# Mutating a helical minibinder against CutA

The surface that the binder covered in this study was an acidic patch on CutA, a divalent-cation tolerance protein from Alphaproteobacteria. It comprised parts of two helices and the proline-containing loops beside them, and it was faced by the second and third helices of a 90-residue minibinder.

Target sequence: MIHVSTTCPDLDSARMLACTALQARLAASANITPGIRSLFHWRGTIEEQEEVGLTLKTRAAHRQSLMELIEEEHPCDLPVIIWEEVGAGSDAEAWVSEETGGD

Starting binder: SKLVEKEFEKAIKILEKMLEEIKKYVKSKKLKYHYKSAVGVMQRLENAFKKYKETGDKEIEKEVAKIIRKALRVMLFIIYLIEKEEAANN

The predicted pose of the binder on its target:
């Protein structure tokens, strides 16, 4: 399975993206992590803000479709979206496969 | 095409009106963040539409349509947040 991750400006945004991805069956689950302190380069300075993390679990085959959905639905104009391959127990792998529609 | 160009102009005018109305309700730090994001999307839309008018390029046409949808989604989410904040105050 894979994790697809992005950060959001607030909990409402993270919840909206999570629900949209789950309803489309492009993700089996979402983890929402509030209280992220983000520091980043912006127009020659280092900016700081609070953000909310979003991590979605899905099958590798859904990676492109899920990233496109997040790009379209994200309240940020040009969000940073990352993905990574992760190992899981066989029951978790089967569950993710079942909830995301299978082949 | 000139028909698609006119349809884009109508959509952009509607989005500009929506953004003006939304501005009147932008009171909180959260709403200000989302409003600023919508302004950025509209600027990108205006730039893309200008290029479409100059070139007629089909790939730019697709990009303009995509940005219009993005702007609408961002503004609808701001409206949802406005309504949620008003409900919390009552």

All the structures and outcomes were computed, and none was confirmed by experiment. Each design was made from the running best, initially the starting binder, and compared with it. Mutations always refer to the binder.

## 1. His34Gln/Arg73His/Phe77Gln

His34Gln/Arg73His/Phe77Gln likely made the binder much looser than the running best. Let us look at what was given up. On helix 2, His34 had hydrogen-bonded to target Asp10 and rested against target Pro75. On helix 3, Arg73 had formed a salt bridge with target Glu73, while Phe77 lay across the target's Asp12, Ser13 and Met16. The variant could not be placed reliably on the target, and no one mutation could be singled out as the cause.

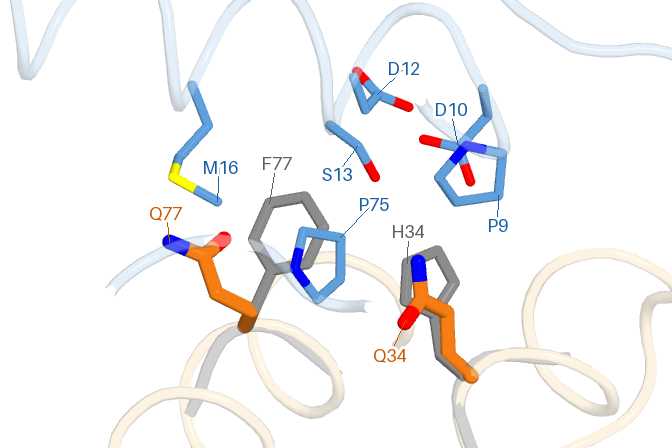
His34Gln and Phe77Gln laid onto the earlier pose near target Asp10, Met16 and Pro75, with old side chains gray, new ones orange and target residues blue. Only one of the repeated predictions is pictured each time, with dashes for its possible hydrogen bonds; a bond that most other predictions lack is treated as absent in the text.

## 2. Lys30Arg

One would have expected the Lys30Arg variant to bind more weakly than the running best. Lys30, on helix 2, had leaned against target Asp10 and paired with the carboxylate of target Asp12. Arginine kept the positive charge, yet the binder's placement became uncertain. Perhaps its broad, flat guanidinium group fitted here less easily than lysine's compact amine.

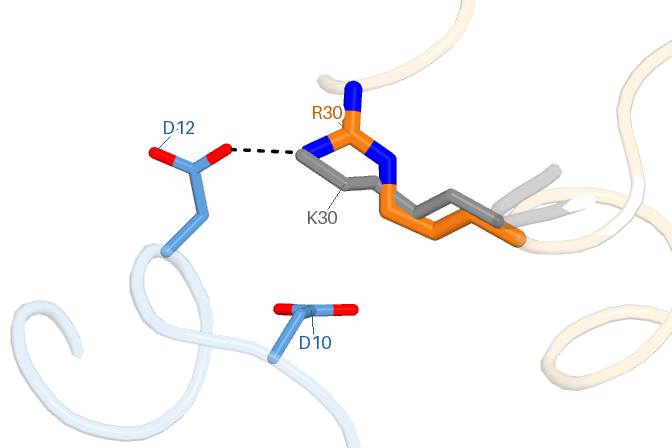
Lys30Arg beside target Asp10 and Asp12.

## 3. His34Trp/Lys70Glu/Phe77Met

With His34Trp/Lys70Glu/Phe77Met applied, predicted binding was sharply reduced, and no dependable arrangement of the complex emerged. Consider Lys70, on helix 3: it had donated hydrogen bonds to the backbone of target Glu71, His74 and Cys76, and lay against target Asp77. Backbone carbonyls at the end of a helix welcome a positive amine and would tend to repel glutamate. That was a plausible cause, but His34 had also given way to a bulkier ring and Phe77 to a flexible chain.

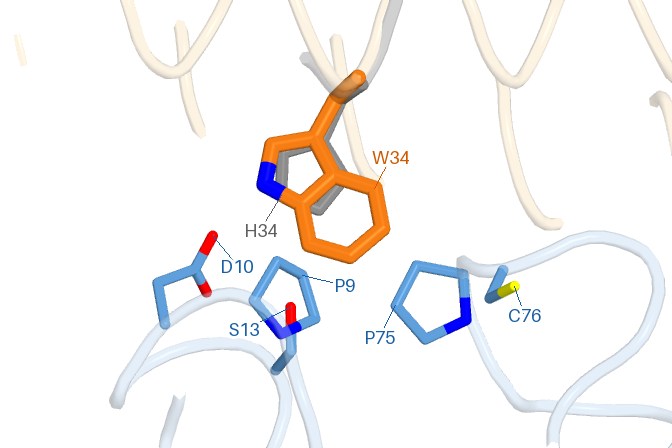
His34Trp laid onto the earlier pose near target Pro9, Asp10 and Pro75.

## 4. Lys70His/Val74Ile/Leu81Lys

Lys70His/Val74Ile/Leu81Lys was modelled as a large regression from the running best, again without a trustworthy pose. All three positions lay on helix 3. Histidine, shorter and mostly uncharged, was probably a poor substitute for Lys70 at the target backbone. Val74 had only grazed target His74 and Pro75, and Leu81 had rested against target Asp12. Their separate contributions remained unknown.

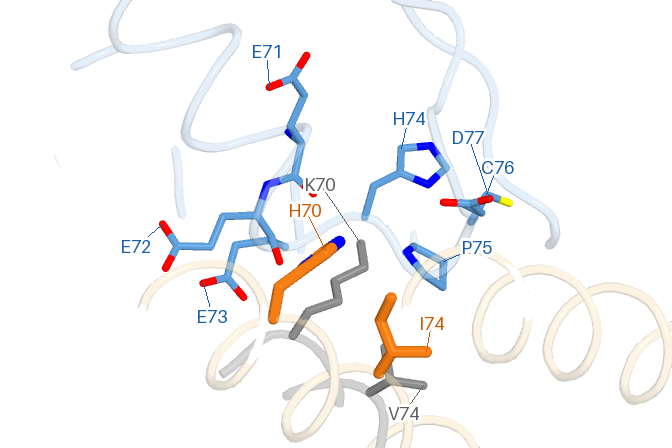
Lys70His and Val74Ile beside the target segment from Glu71 to Asp77.

## 5. Arg44Tyr

Arg44Tyr likely loosened the binder relative to the running best. Arg44, on helix 2, had formed a salt bridge with target Asp77, whereas the neutral tyrosine found no lasting partner. The effect spread: binder Val41 lost its contact with that aspartate, and binder Lys70 lost its hydrogen bonds to the backbone of target Glu71 and His74. The salt bridge may therefore have steadied the contacts around it.

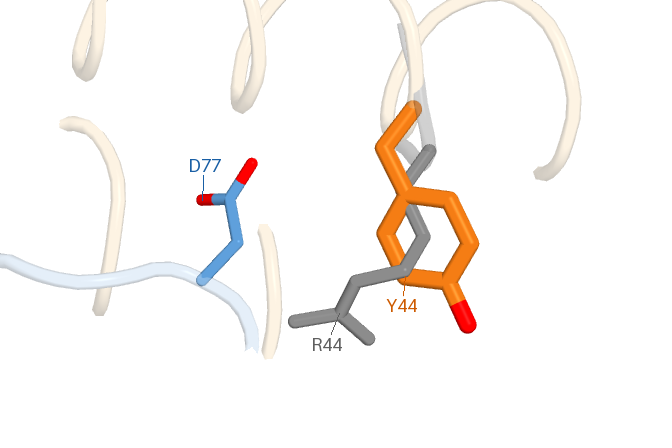
Arg44Tyr beside target Asp77.

## 6. Gly40Leu

The Gly40Leu variant was expected to bind about as tightly as the running best. Glycine at this helix 2 position had only brushed target Asp77, and leucine, for all its added bulk, did no more. There seemed to be room for a side chain but little for it to grip, and the mutation was not kept.

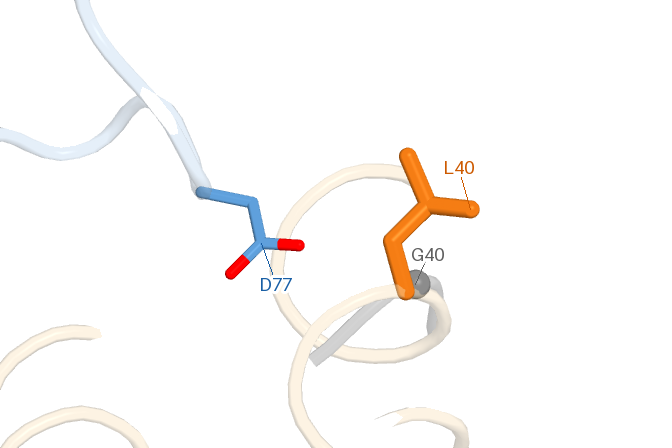
Gly40Leu near target Asp77.

## 7. Phe77Met

With Phe77Met applied alone, predicted binding was reduced. Methionine preserved the phenylalanine's contacts with target Ser13 and Met16 but no longer reached target Asp12. Binder Tyr80 came to rest against target Met16, without making up the difference. A broad, rigid ring probably covered this face of the target helix better than a slender, flexible chain.

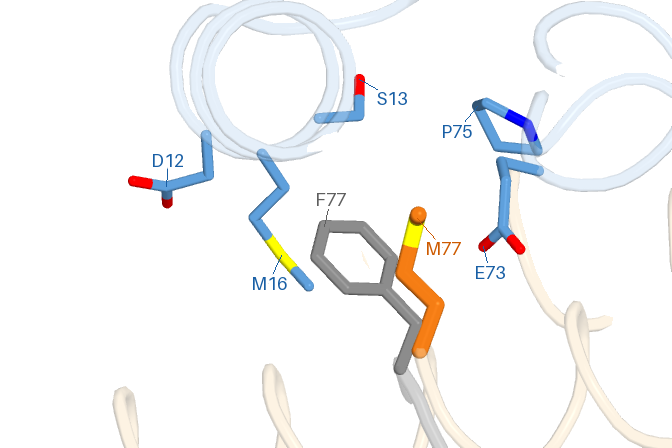
Phe77Met among target Asp12, Ser13, Met16, Glu73 and Pro75.

## 8. Tyr33Asn/Ser37Gln

Tyr33Asn/Ser37Gln was a predicted improvement and became the running best. Both mutations lay on helix 2. Tyr33 had pressed against target Pro9, which the smaller asparagine hardly reached. Ser37 had hydrogen-bonded to the backbone of target Pro75; the longer glutamine instead lay along target Cys76 and bonded to the backbone of target Asp77.

Now look at the neighbors. The backbone of binder Val41 gained a hydrogen bond to target Asp77, binder Arg44 settled against target Leu78, and binder Lys66 formed a salt bridge with target Glu71. The pair seemed to seat the binder more closely on this loop, though neither mutation was tried alone.

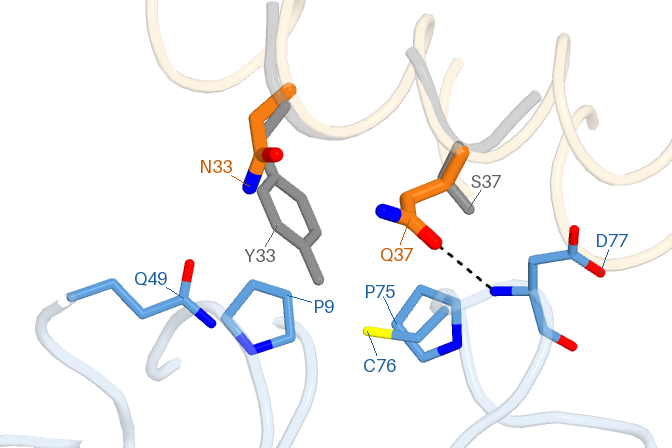
Ser37Gln and Tyr33Asn near target Pro9, Pro75, Cys76 and Asp77.

## 9. Arg44Lys

Arg44Lys likely made the binder much looser than the new running best. Lysine retained the salt bridge with target Asp77 but lost arginine's contact with target Leu78. Binder Val41 also lost its backbone hydrogen bond, and binder Lys70 no longer lay against target Glu72 and Asp77. Taken with the tyrosine result, this suggested that position 44 needed arginine's reach and flat head group as well as its charge.

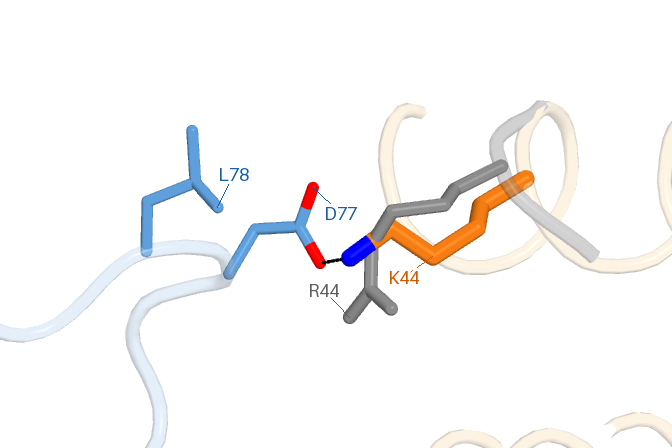
Arg44Lys beside target Asp77 and Leu78.

## 10. Arg69Glu/Tyr80His

One would have expected the Arg69Glu/Tyr80His variant to bind more weakly than the running best. Arg69, on helix 3, had rested against target Glu72 in a salt bridge. Glutamate made no lasting contact, and the nearby bridge from binder Lys66 to target Glu71 disappeared too. Neither residue at position 80 touched the target consistently, so the charge reversal was the likelier cause, although it was not isolated.

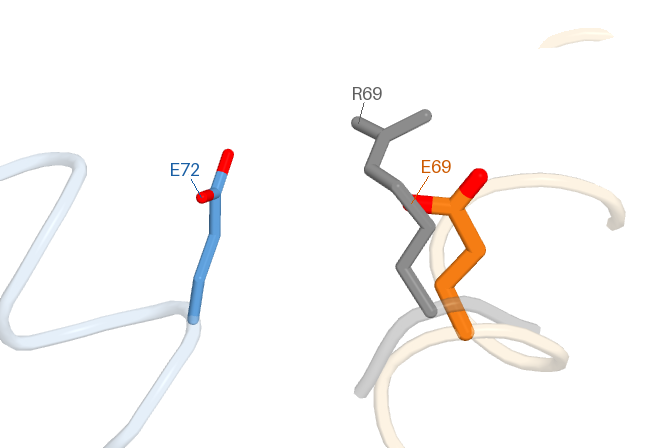
Arg69Glu beside target Glu72.

## 11. Val74Leu

With Val74Leu applied, binding was predicted to be greatly reduced. Valine sat against target Pro75 in the running best, and so did leucine. The losses came elsewhere: the bond from the binder's Val41 backbone to target Asp77, the contact of binder Arg44 with target Leu78, and the bridge from binder Lys66 to target Glu71. All had appeared in design 8. The longer side chain may have acted as a wedge, undoing that closer fit.

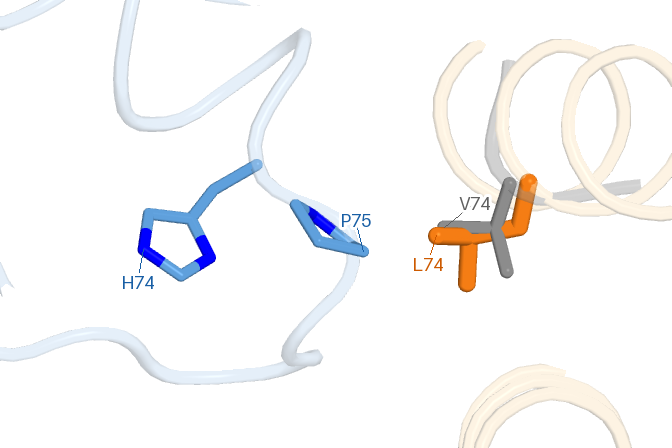
Val74Leu beside target His74 and Pro75.

## 12. Leu81Glu

Leu81Glu came out of the calculation as a large regression from the running best. Leucine had rested against target Asp12; glutamate ended up near the like charge of target Asp10, and the whole binder shifted. Binder Lys30 lost its hold on both aspartates, and binder His34 lost its hydrogen bond to target Asp10. New contacts, from binder Lys29 to target Glu47 and binder Phe77 to target Pro9, did not compensate, and binder Lys36 now sat close to another positive residue, target Arg43. Repulsion from the acidic patch plausibly drove the move.

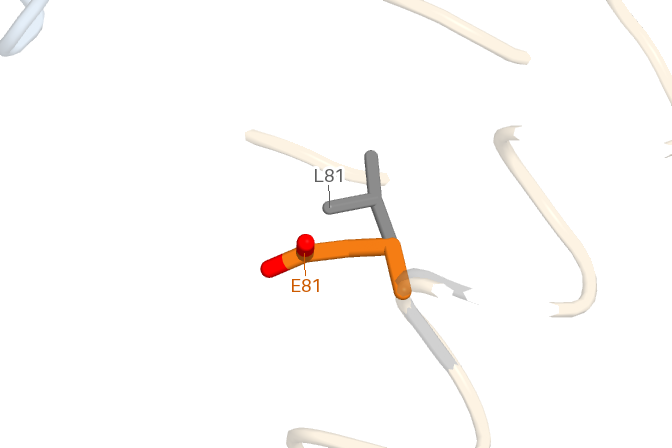
Leu81Glu with the old binder laid onto the new pose, where no target residue was close enough to draw.

## 13. Lys70Glu/Arg73Phe

Lys70Glu/Arg73Phe likely left the binder far looser than the running best, and it had no well-defined position on the target. The mutations removed both the amine that had bonded to the target backbone and the salt bridge with target Glu73. Placing a carboxylate and a nonpolar ring against this acidic stretch was probably a poor match, though their effects could not be separated.

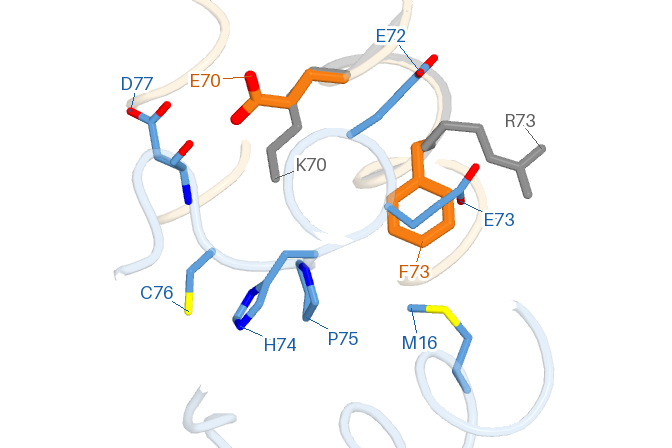
Lys70Glu and Arg73Phe laid onto the earlier pose near target Glu72, Glu73, His74 and Cys76.

## 14. Arg73Asn

The Arg73Asn variant was expected to bind more tightly, and it became the running best. Arginine's salt bridge with target Glu73 gave way to hydrogen bonds from asparagine, both to that glutamate and to the backbone of target Glu72. Why might losing a charge pair help? An exposed salt bridge competes with water and restrains a long side chain, whereas a short amide may have reached the backbone at little cost in flexibility.

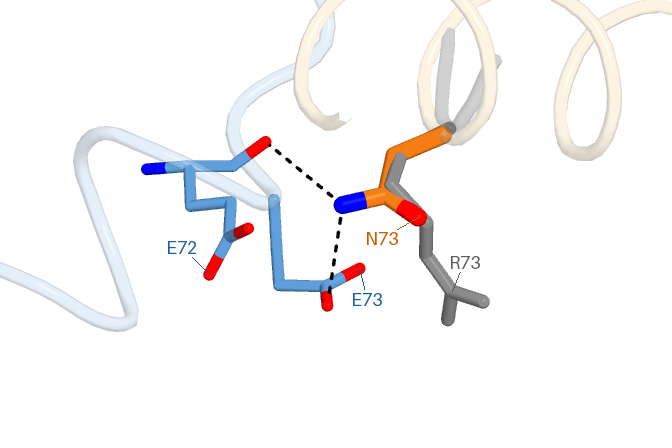
Arg73Asn beside target Glu72 and Glu73.

## 15. Leu3Lys/Gly40Leu/Leu76Lys

With Leu3Lys/Gly40Leu/Leu76Lys applied, predicted binding was enhanced, and all three mutations were carried forward. Leu40 now lay against target Asp77, which glycine had scarcely touched, although the backbone hydrogen bond from binder Val41 was lost. Positions 3, on helix 1, and 76, on helix 3, had no persistent target contact before or after.

Recall that Gly40Leu alone had made no appreciable difference in the starting binder. The intervening mutations may have brought it within reach, or the lysines may have helped by adding positive charge near an acidic surface. The contacts did not settle the question.

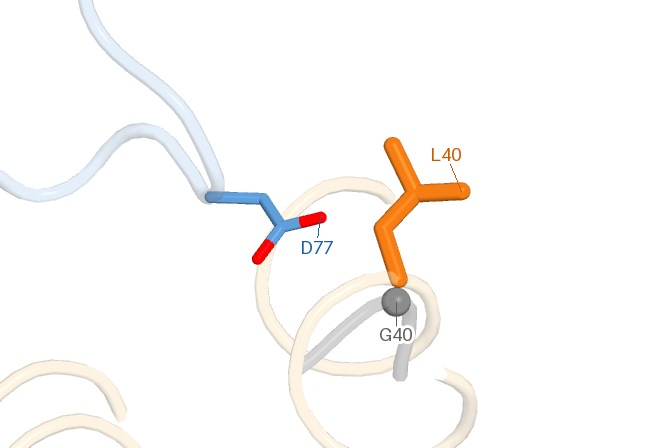
Gly40Leu beside target Asp77.

## 16. Lys30Arg/Leu40Arg/Asn73Arg

Lys30Arg/Leu40Arg/Asn73Arg was computed to be a large regression from the running best. Arg30 kept the salt bridge with target Asp12 but fitted less closely against it, while binder Lys84 moved into closer contact there. Arg40 touched target Trp42 as well as target Asp77. Arg73 restored the salt bridge with target Glu73 at the expense of asparagine's hydrogen bonds. Arginine had already been the poorer choice at positions 30 and 73 in single comparisons, so the result said little about position 40.

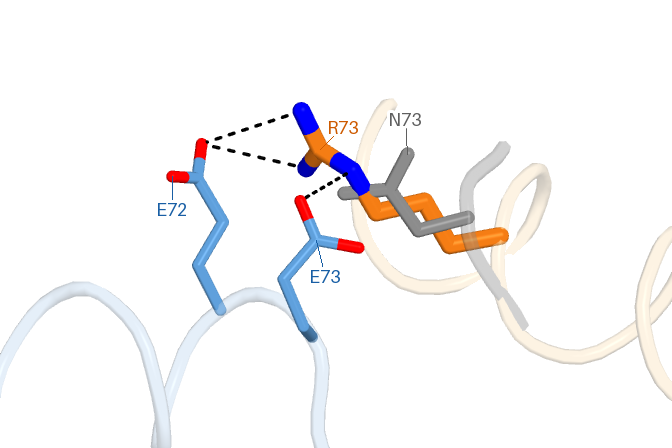
Asn73Arg beside target Glu72 and Glu73.

## 17. Lys66Arg

Lys66Arg likely made the binder neither tighter nor looser than the running best, and it was not retained. Lysine on helix 3 had formed a salt bridge with target Glu71, whereas arginine merely skimmed target Glu72. That particular pairing appeared dispensable, at least while the position remained positive.

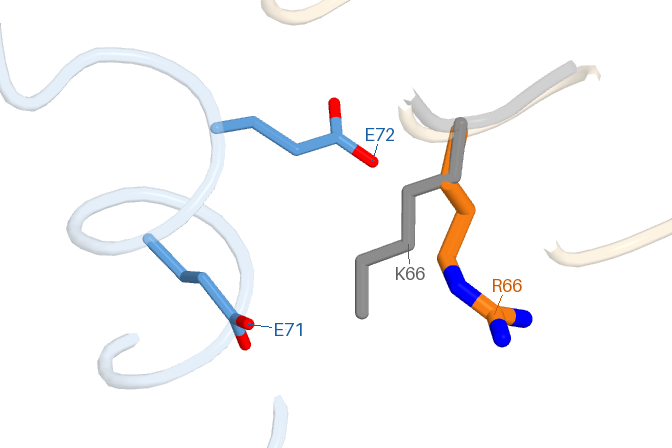
Lys66Arg near target Glu71 and Glu72.

## 18. Lys70Tyr

One would have expected the Lys70Tyr variant to bind far more weakly than the running best, and no convincing pose was found. This time Lys70 changed alone. A bulky ring with a neutral hydroxyl presumably could not reproduce the amine's hydrogen bonds to the backbone of target Glu71, His74 and Cys76. That reading also fitted the earlier designs carrying glutamate or histidine here.

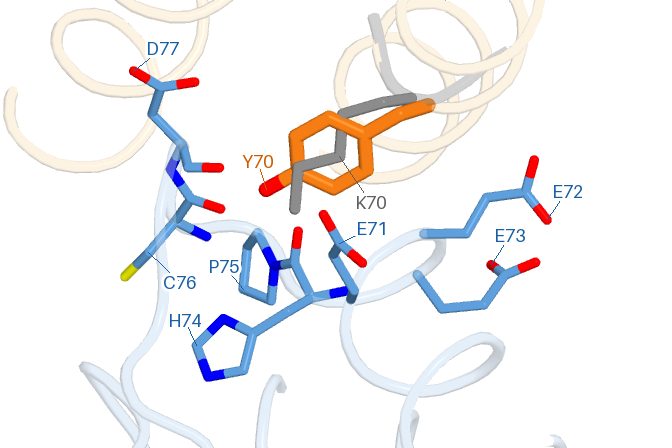
Lys70Tyr laid onto the earlier pose beside the target segment from Glu71 to Asp77.

## The best design and what the target favored

The best design overall was design 15, which carried Leu3Lys/Tyr33Asn/Ser37Gln/Gly40Leu/Arg73Asn/Leu76Lys. It was predicted to bind far better than the starting binder, with a confidently modelled interface.

Final binder: SKKVEKEFEKAIKILEKMLEEIKKYVKSKKLKNHYKQAVLVMQRLENAFKKYKETGDKEIEKEVAKIIRKALNVMKFIIYLIEKEEAANN

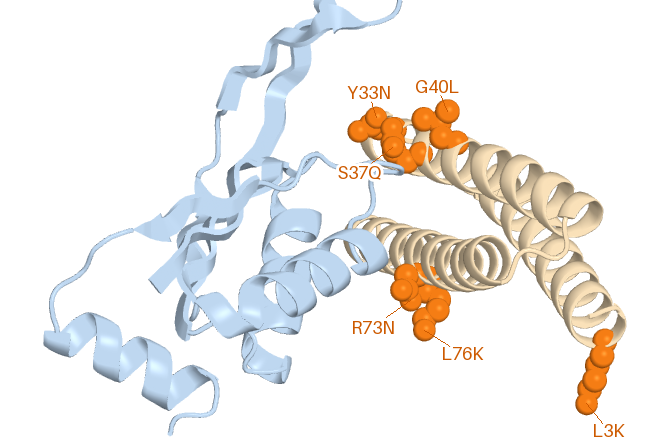
The whole final complex, with the target pale blue, the binder pale orange and the side chains that differ from the start as orange spheres.

So what did this target want? Along its stretch from Glu71 to Leu78, the predictions favored precisely placed polar groups: binder Lys70 reaching the backbone, binder Arg44 spanning target Asp77 and Leu78, and a short amide, binder Asn73, meeting target Glu72 and Glu73. They favored a small nonpolar residue, binder Val74, against target Pro75, and probably binder Arg69 opposite target Glu72. Binder Gln37 and Leu40 also lined the loop, though each helped only as part of a combination.

On the other part of the patch, the predictions favored an aromatic ring, binder Phe77, over target Ser13 and Met16, with binder Lys30 and Leu81 against target Asp12. Binder His34 and Lys84 supplied further polar contacts to the aspartates there, but neither was tested alone.

The changes to avoid were acidic side chains facing the target's carboxylates or backbone carbonyls, extra bulk at binder position 74, and replacement of binder Lys70. Even keeping a positive charge was not enough, since the predictions preferred lysine at binder position 30 and arginine at binder position 44.